# Designing a minibinder for a Chitinophaga DUF4843 protein

A phenylalanine in a loop of the target, a DUF4843 domain-containing protein from Chitinophaga, offers its aromatic ring to the strands of a 71-residue minibinder. All structures and binding effects described here are computed, and none is measured.

Target sequence, possibly one domain of the protein: MPKKLTLLAVAAFALLLAACKDDTDVTPKRKFISFKMDNKVMLSEQIHRAFYSPGDLTDADPTNDHSEMLITGYSYNRDVINLRITSPLPQLTPGIYTNAEFGTEMIMEMNPSLELVGADYNFGDLSITIHSMKDSVVVGEFNGTLVSMDDGSLKTISDGYFRVIYRNYP

Starting binder: MKKRRYTFRRKDEDGELRTFVVVVDDEGKYSVYELPDPDDDGRFFRNFFTIRLDEDDLPLYRFVLSIIRRR

Here is the predicted structure of the unmutated complex.
Amino acid sequence: MPKKLTLLAVAAFALLLAACKDDTDVTPKRKFISFKMDNKVMLSEQIHRAFYSPGDLTDADPTNDHSEMLITGYSYNRDVINLRITSPLPQLTPGIYTNAEFGTEMIMEMNPSLELVGADYNFGDLSITIHSMKDSVVVGEFNGTLVSMDDGSLKTISDGYFRVIYRNYP
Amino acid sequence: MKKRRYTFRRKDEDGELRTFVVVVDDEGKYSVYELPDPDDDGRFFRNFFTIRLDEDDLPLYRFVLSIIRRR
């Protein structure tokens, strides 16, 4: 009996320590997209979504083995923010993704001008780092240089961050 | 560098109307973007994403090439 009581006391003590540690982080983690564009802060806090399309390994056709994540948000000024992450693998994993892969891209539509600015396989520079994908939440960072599709001017993207809920496409 | 932007719409095999944007620079380098279907959250999301032209969709492929070649 003493060994079982000792193990129970240790487990109870460990649970108390975990509870005390967790007491400092009782606020649910926020879901948002944020970045700086030419040092101006851009934020999509209330209107954003993401869709995840894993590859299909159930047939012999390798052309549908690619996976992708589409992250879309609206800024407070109603600018549209699109982030797309594409991998040749059937699952997205934590790692670095760049616009050297077709389909890894960032495209914005500015409000009210409707100016398109973006980085894709053909224009600009983009790096997206996925830190985690678990519990239907994707977390990552990004940076790059977007190109105006109207006049070719460059927009620097720095301090990019996202934490968003994603849904799987069937 | 000056870019030209063209918006156009066409029906797919299922009769669904799809919207495309083509951007091309003075050197002929181009990207094709598509608006996806409206989402389920009320007003549709304006999603822009690149597509790779499929030579098996020959009418779309030829139409995009005609836009690029206009100058």

That phenylalanine is the target's Phe123. It forms a nonpolar patch with Val147 and Met149, bordered by the polar Asp120, Asn122 and Asp150. The binder's strands meet this patch, while its loop from Phe44 to Arg52 crosses the target's strands near Tyr74, Arg84 and Glu109.

Each variant is compared with the baseline, the best design up to that point. Replacements are always in the binder.

## The strands around target Phe123

Changing lysine 3 to methionine gives a large predicted gain. In the first strand, the lysine lies against the target's Phe123, Val147 and Met149, and methionine keeps the contacts with Phe123 and Met149. The benefit probably comes from removing a charge from nonpolar surroundings while retaining a long, flexible side chain. This variant becomes the baseline.

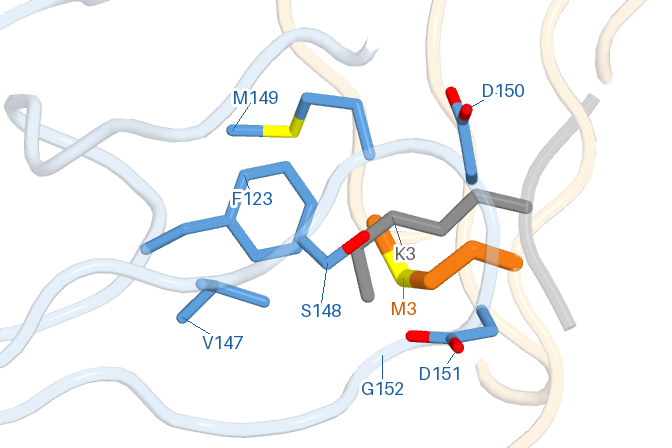
Lysine 3 to methionine beside target Phe123, Val147 and Met149, with the old side chain gray, the new one orange and target residues blue. Only one of the repeated predictions is pictured each time, with dashes for its possible hydrogen bonds; the text counts only contacts that most of the models share.

In the third strand, lysine 29 to arginine is predicted to be harmless, though no improvement. The lysine touches target Asn122 and Phe123 and hydrogen-bonds to the Asn122 backbone, whereas arginine retains only the Phe123 contact. The hydrogen bond therefore seems dispensable, and the baseline keeps lysine.

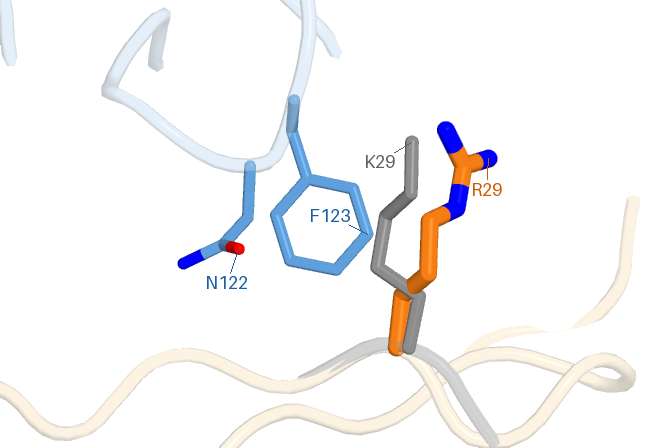
Lysine 29 to arginine, with target Asn122 and Phe123.

Pairing serine 31 to arginine with tyrosine 33 to proline brings a large predicted loss. In the baseline, both third-strand residues hydrogen-bond to target Asp120. Ser31 also bonds to Asn122 and touches Phe123, while Tyr33 rests against Ile107 and Met149. The variant cannot be placed reliably on the target. Arginine may be too bulky here and proline may disrupt the strand, but their effects cannot be separated. Neither is kept.

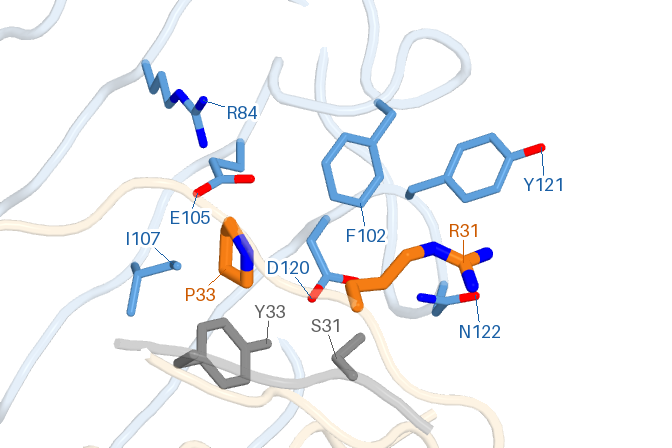
Serine 31 to arginine and tyrosine 33 to proline, overlaid on the baseline pose near target Ile107, Asp120 and Asn122.

## The Tyr74 edge and the rim of the nonpolar patch

Phenylalanine 45 to tyrosine, in the binder's loop, yields neither a predicted gain nor a loss. The phenylalanine spreads across target Ile47, His48, Arg49, Thr72 and Tyr74, while tyrosine reaches only His48 and Tyr74. The binder's Arg46 also loses its contact with target Val80 and its backbone hydrogen bonds to Tyr74 and Asn82. This edge appears to tolerate rearrangement, and the baseline stands.

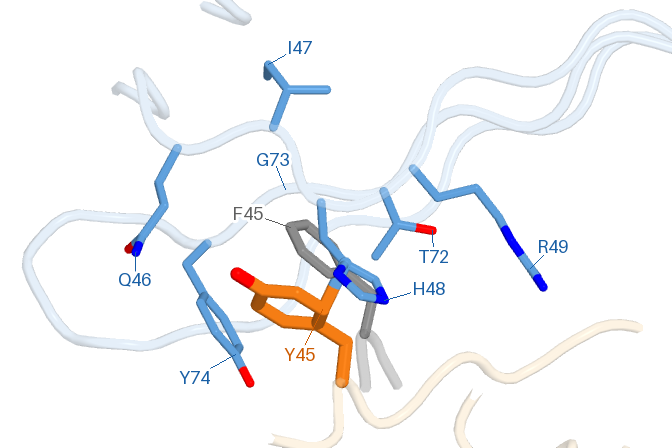
Phenylalanine 45 to tyrosine, with target His48, Arg49, Thr72 and Tyr74.

Arginine 5 to lysine together with serine 31 to aspartate is predicted to be harmful. In the first strand, lysine preserves the arginine's salt bridge to target Asp150 but loses its hydrogen bond to the Leu114 backbone and its contact with Leu116. Aspartate keeps the serine's contacts with target Asn122 and Phe123, but the hydrogen bond to Asp120 gives way to a close approach of like charges. Either the lost contacts or the repulsion could be responsible, and the pair is dropped.

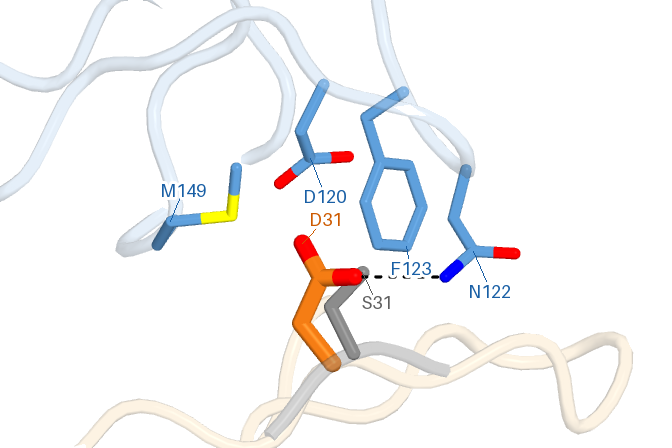
Serine 31 to aspartate, with target Asp120, Asn122 and Phe123.

With phenylalanine 45 to lysine, predicted binding is essentially unchanged. The ring's contacts disappear, the new positive charge sits near target Arg49, and the binder's Arg46 again loses its backbone hydrogen bonds. The contacts do not explain why this costs so little, although a flexible lysine may keep its charge solvated. Phe45 stays.

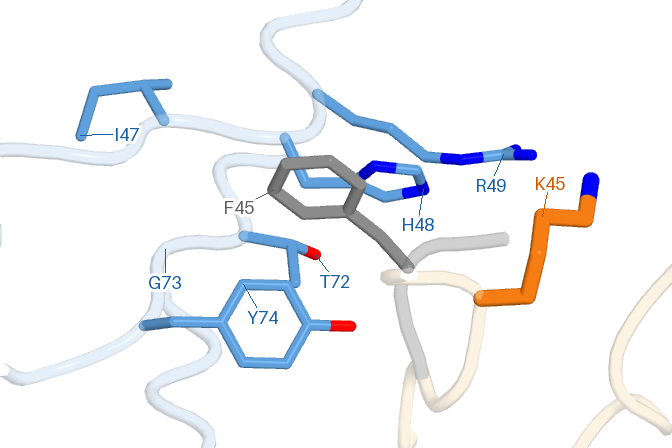
Phenylalanine 45 to lysine, with target His48, Arg49 and Tyr74.

A large predicted loss follows from aspartate 25 to phenylalanine in the second strand. The aspartate touches target Phe123, and the new ring touches both Phe123 and Asn122. The binder's Met3 gains contact with target Val147, and its Tyr33 with Phe123, but its Lys29 loses hold of both Asn122 and Phe123. The ring may crowd out the lysine. Since the arginine 29 variant gives up the Asn122 contacts without penalty, their loss alone is an unlikely cause. Asp25 is retained.

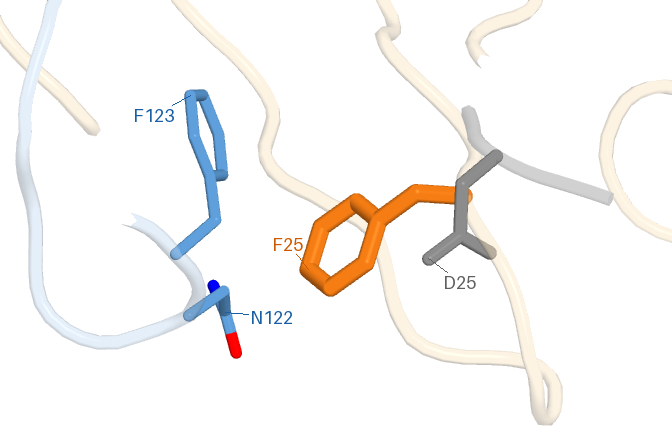
Aspartate 25 to phenylalanine, with target Asn122 and Phe123.

Back in the loop, asparagine 47 to leucine is predicted to be neutral. Asparagine touches target Leu70 and hydrogen-bonds to Thr72, while leucine simply leans on Thr72. Nonpolar contact may compensate for the bond, or the bond may be worth little. The baseline is unchanged.

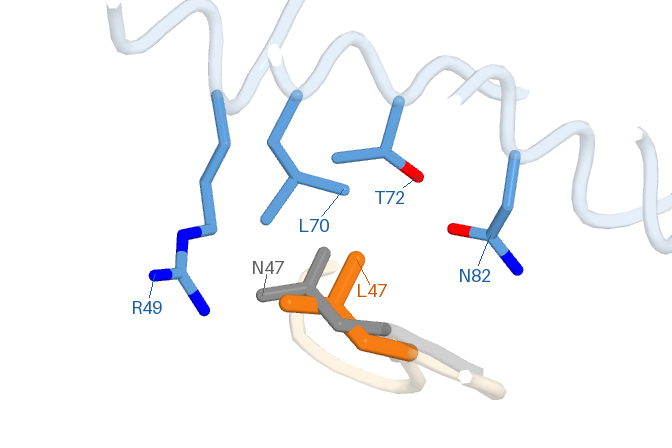
Asparagine 47 to leucine, with target Leu70 and Thr72.

Phenylalanine 45 to leucine is predicted to make little difference and is not adopted. Leucine covers less of the target than the ring does, touching only Arg49 and Tyr74. Taken with the tyrosine and lysine variants, this suggests that the position depends little on any particular side chain.

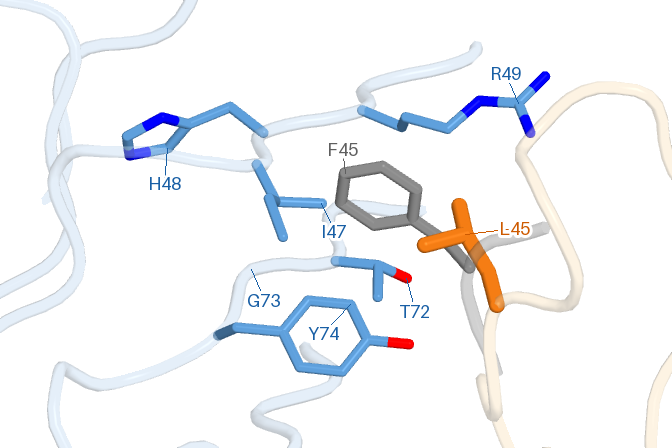
Phenylalanine 45 to leucine, with target Arg49, Thr72 and Tyr74.

## The strands facing Met149 and Asp150

The combination of methionine 3 to alanine and tyrosine 30 to arginine is predicted to be very harmful. In the baseline, Met3 covers target Phe123 and Met149, and the third strand's Tyr30 bonds to Asn122 through its backbone. No dependable bound arrangement emerges for the variant. Alanine may leave the nonpolar patch uncovered, and arginine may unsettle the binder's own fold. Neither is tested alone, and neither is kept.

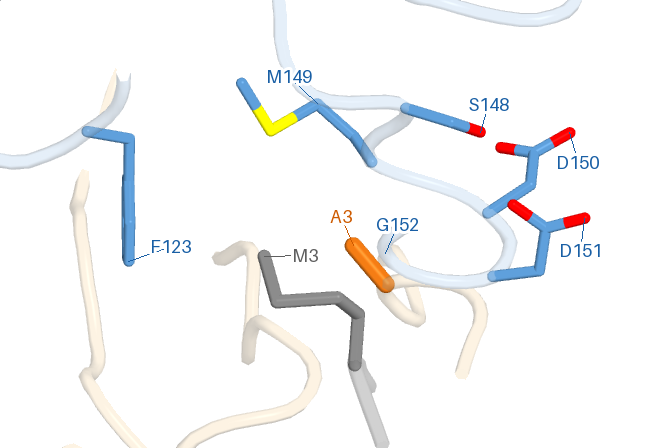
Methionine 3 to alanine, overlaid on the baseline pose near target Phe123 and Met149.

Making arginine 5 to alanine, lysine 29 to proline and arginine 52 to alanine at once causes a large predicted loss. The model leaves the variant's position on the target uncertain. Alanine cannot reproduce the contacts of Arg5 with target Leu114, Leu116 and Asp150, and probably cannot reach Phe102 as Arg52 does. Proline may also distort the strand beside target Asn122. Any of these could contribute, and all are discarded.

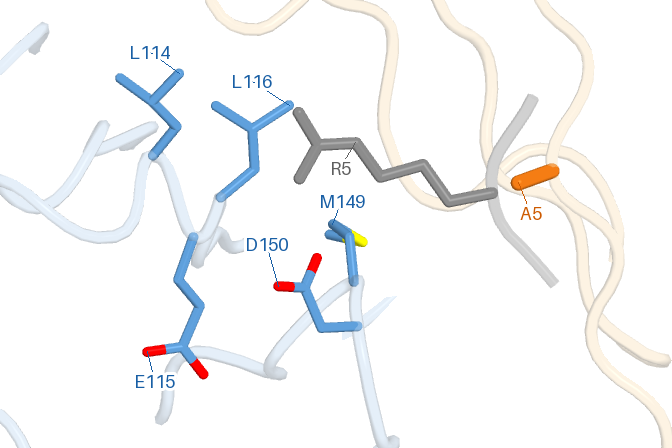
Arginine 5 to alanine, overlaid on the baseline pose near target Leu114, Leu116 and Asp150.

## The loop over Arg84 and Glu109, and the adjoining strands

Phenylalanine 49 to asparagine is predicted to be harmless. Both the ring and the small amide lie against target Arg84, so aromatic character seems unnecessary at this loop position. With no gain, the baseline keeps phenylalanine.

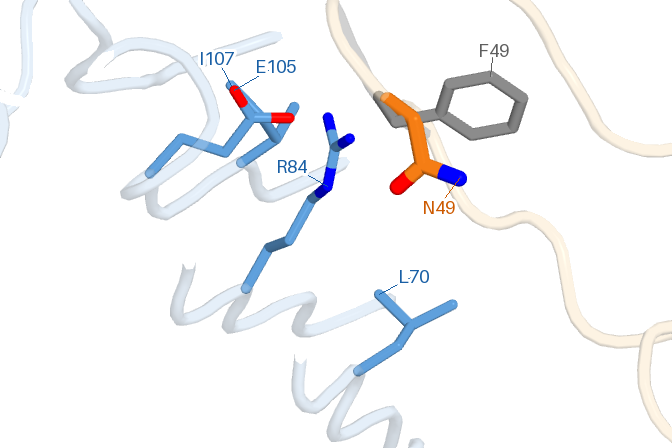
Phenylalanine 49 to asparagine, with target Arg84, Glu105 and Ile107.

Phenylalanine 44 to glycine plus phenylalanine 48 to tyrosine produces a predicted gain. In the baseline, Phe44 only grazes target Tyr74, whereas glycine makes a backbone hydrogen bond to it. Tyrosine keeps the contacts of Phe48 with target Ile107, Glu109 and Leu116, gives up Val80 and Asn82, and adds a hydrogen bond to Glu109. A hydroxyl-bearing ring plausibly suits a nonpolar surface edged by a carboxylate, and glycine may let the loop settle. The credit cannot be divided, and both replacements enter the baseline.

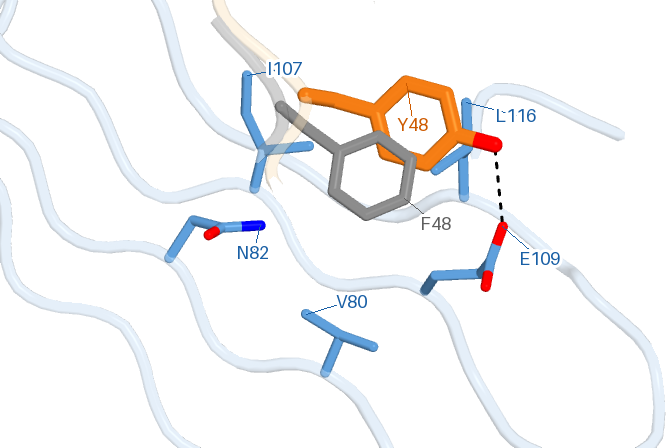
Phenylalanine 48 to tyrosine, with target Ile107, Glu109 and Leu116.

The variant with valine 23 to alanine, tyrosine 30 to phenylalanine and phenylalanine 49 to glutamine is predicted to be helpful. In the second strand, alanine keeps the valine's contact with target Met149 but no longer reaches Phe123. Position 30 retains its backbone bond to Asn122, and glutamine, like the ring before it, only brushes the target around Arg84. Elsewhere, binder Asn47 gains contact with target Asn82, while Arg46 loses its backbone bond to that residue. Binder Phe45 and Tyr48 move out of contact with target Ile47 and Ile107, respectively. These shifts do not explain the gain. All three replacements are carried forward.

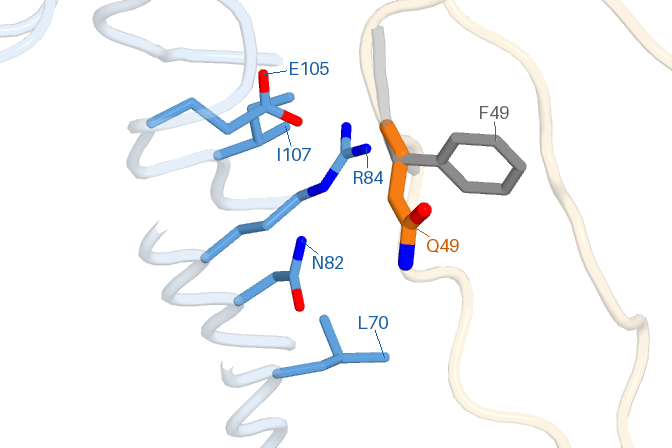
Phenylalanine 49 to glutamine, with target Asn82, Arg84, Glu105 and Ile107.

Lysine 2 to leucine, alanine 23 to glutamate and arginine 46 to valine together give a large predicted loss. In the baseline, Lys2 sits at the fringe of target Asp151, Ala23 touches Met149, and Arg46 forms a salt bridge with Glu109. The variant has no convincing modelled placement. Glutamate would bring a charge to the nonpolar patch and valine cannot make the salt bridge, so either is a plausible cause. The baseline stands.

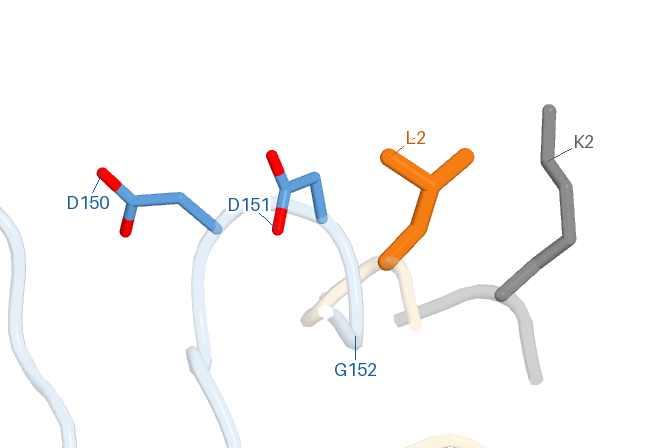
Lysine 2 to leucine, overlaid on the baseline pose near target Asp150 and Asp151.

## The whole interface

The best design carries Met3, Ala23, Phe30, Gly44, Tyr48 and Gln49. It shows a large predicted gain over the start, and its interface is modelled with confidence.

Its sequence is: MKMRRYTFRRKDEDGELRTFVVAVDDEGKFSVYELPDPDDDGRGFRNYQTIRLDEDDLPLYRFVLSIIRRR

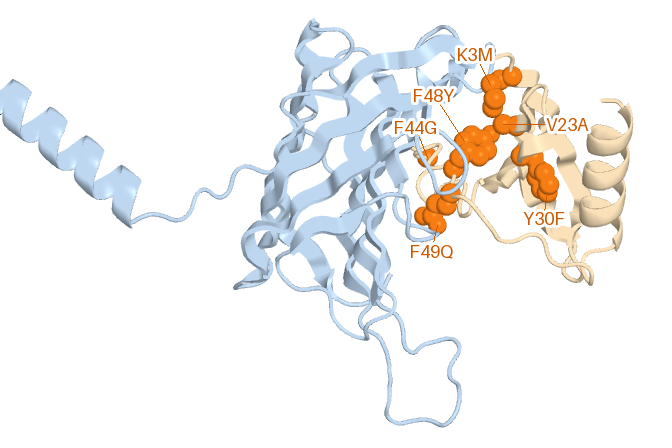
The final complex, with the target pale blue, the binder pale orange and side chains that differ from the start shown as orange spheres.

The predictions favor a long, uncharged side chain such as methionine at binder position 3, against target Phe123 and Met149. This is the only gain traced to a single replacement. Nearby, they favor a small nonpolar residue at 23, and aspartate over a bulky ring at 25.

Evidence from combined replacements supports keeping binder Arg5 for target Leu114, Leu116 and Asp150, and Ser31 and Tyr33 as hydrogen-bond partners for Asp120. In the loop, it supports Arg46 opposite target Glu109, and Gly44 together with Tyr48. In the final model, Tyr48 touches target Leu116 and bonds through its backbone to Asn82, but its hydrogen bond to Glu109 is absent. Binder Thr50, never varied, bonds to target Arg84 and Glu105.

Binder positions 45, 47 and 49 appear permissive, and 29 accepts lysine or arginine. Variants with proline in the third strand, a negative charge beside target Asp120 or Met149, or alanine at position 3 or 5 all show predicted losses. Each includes other replacements, so these are features to avoid provisionally.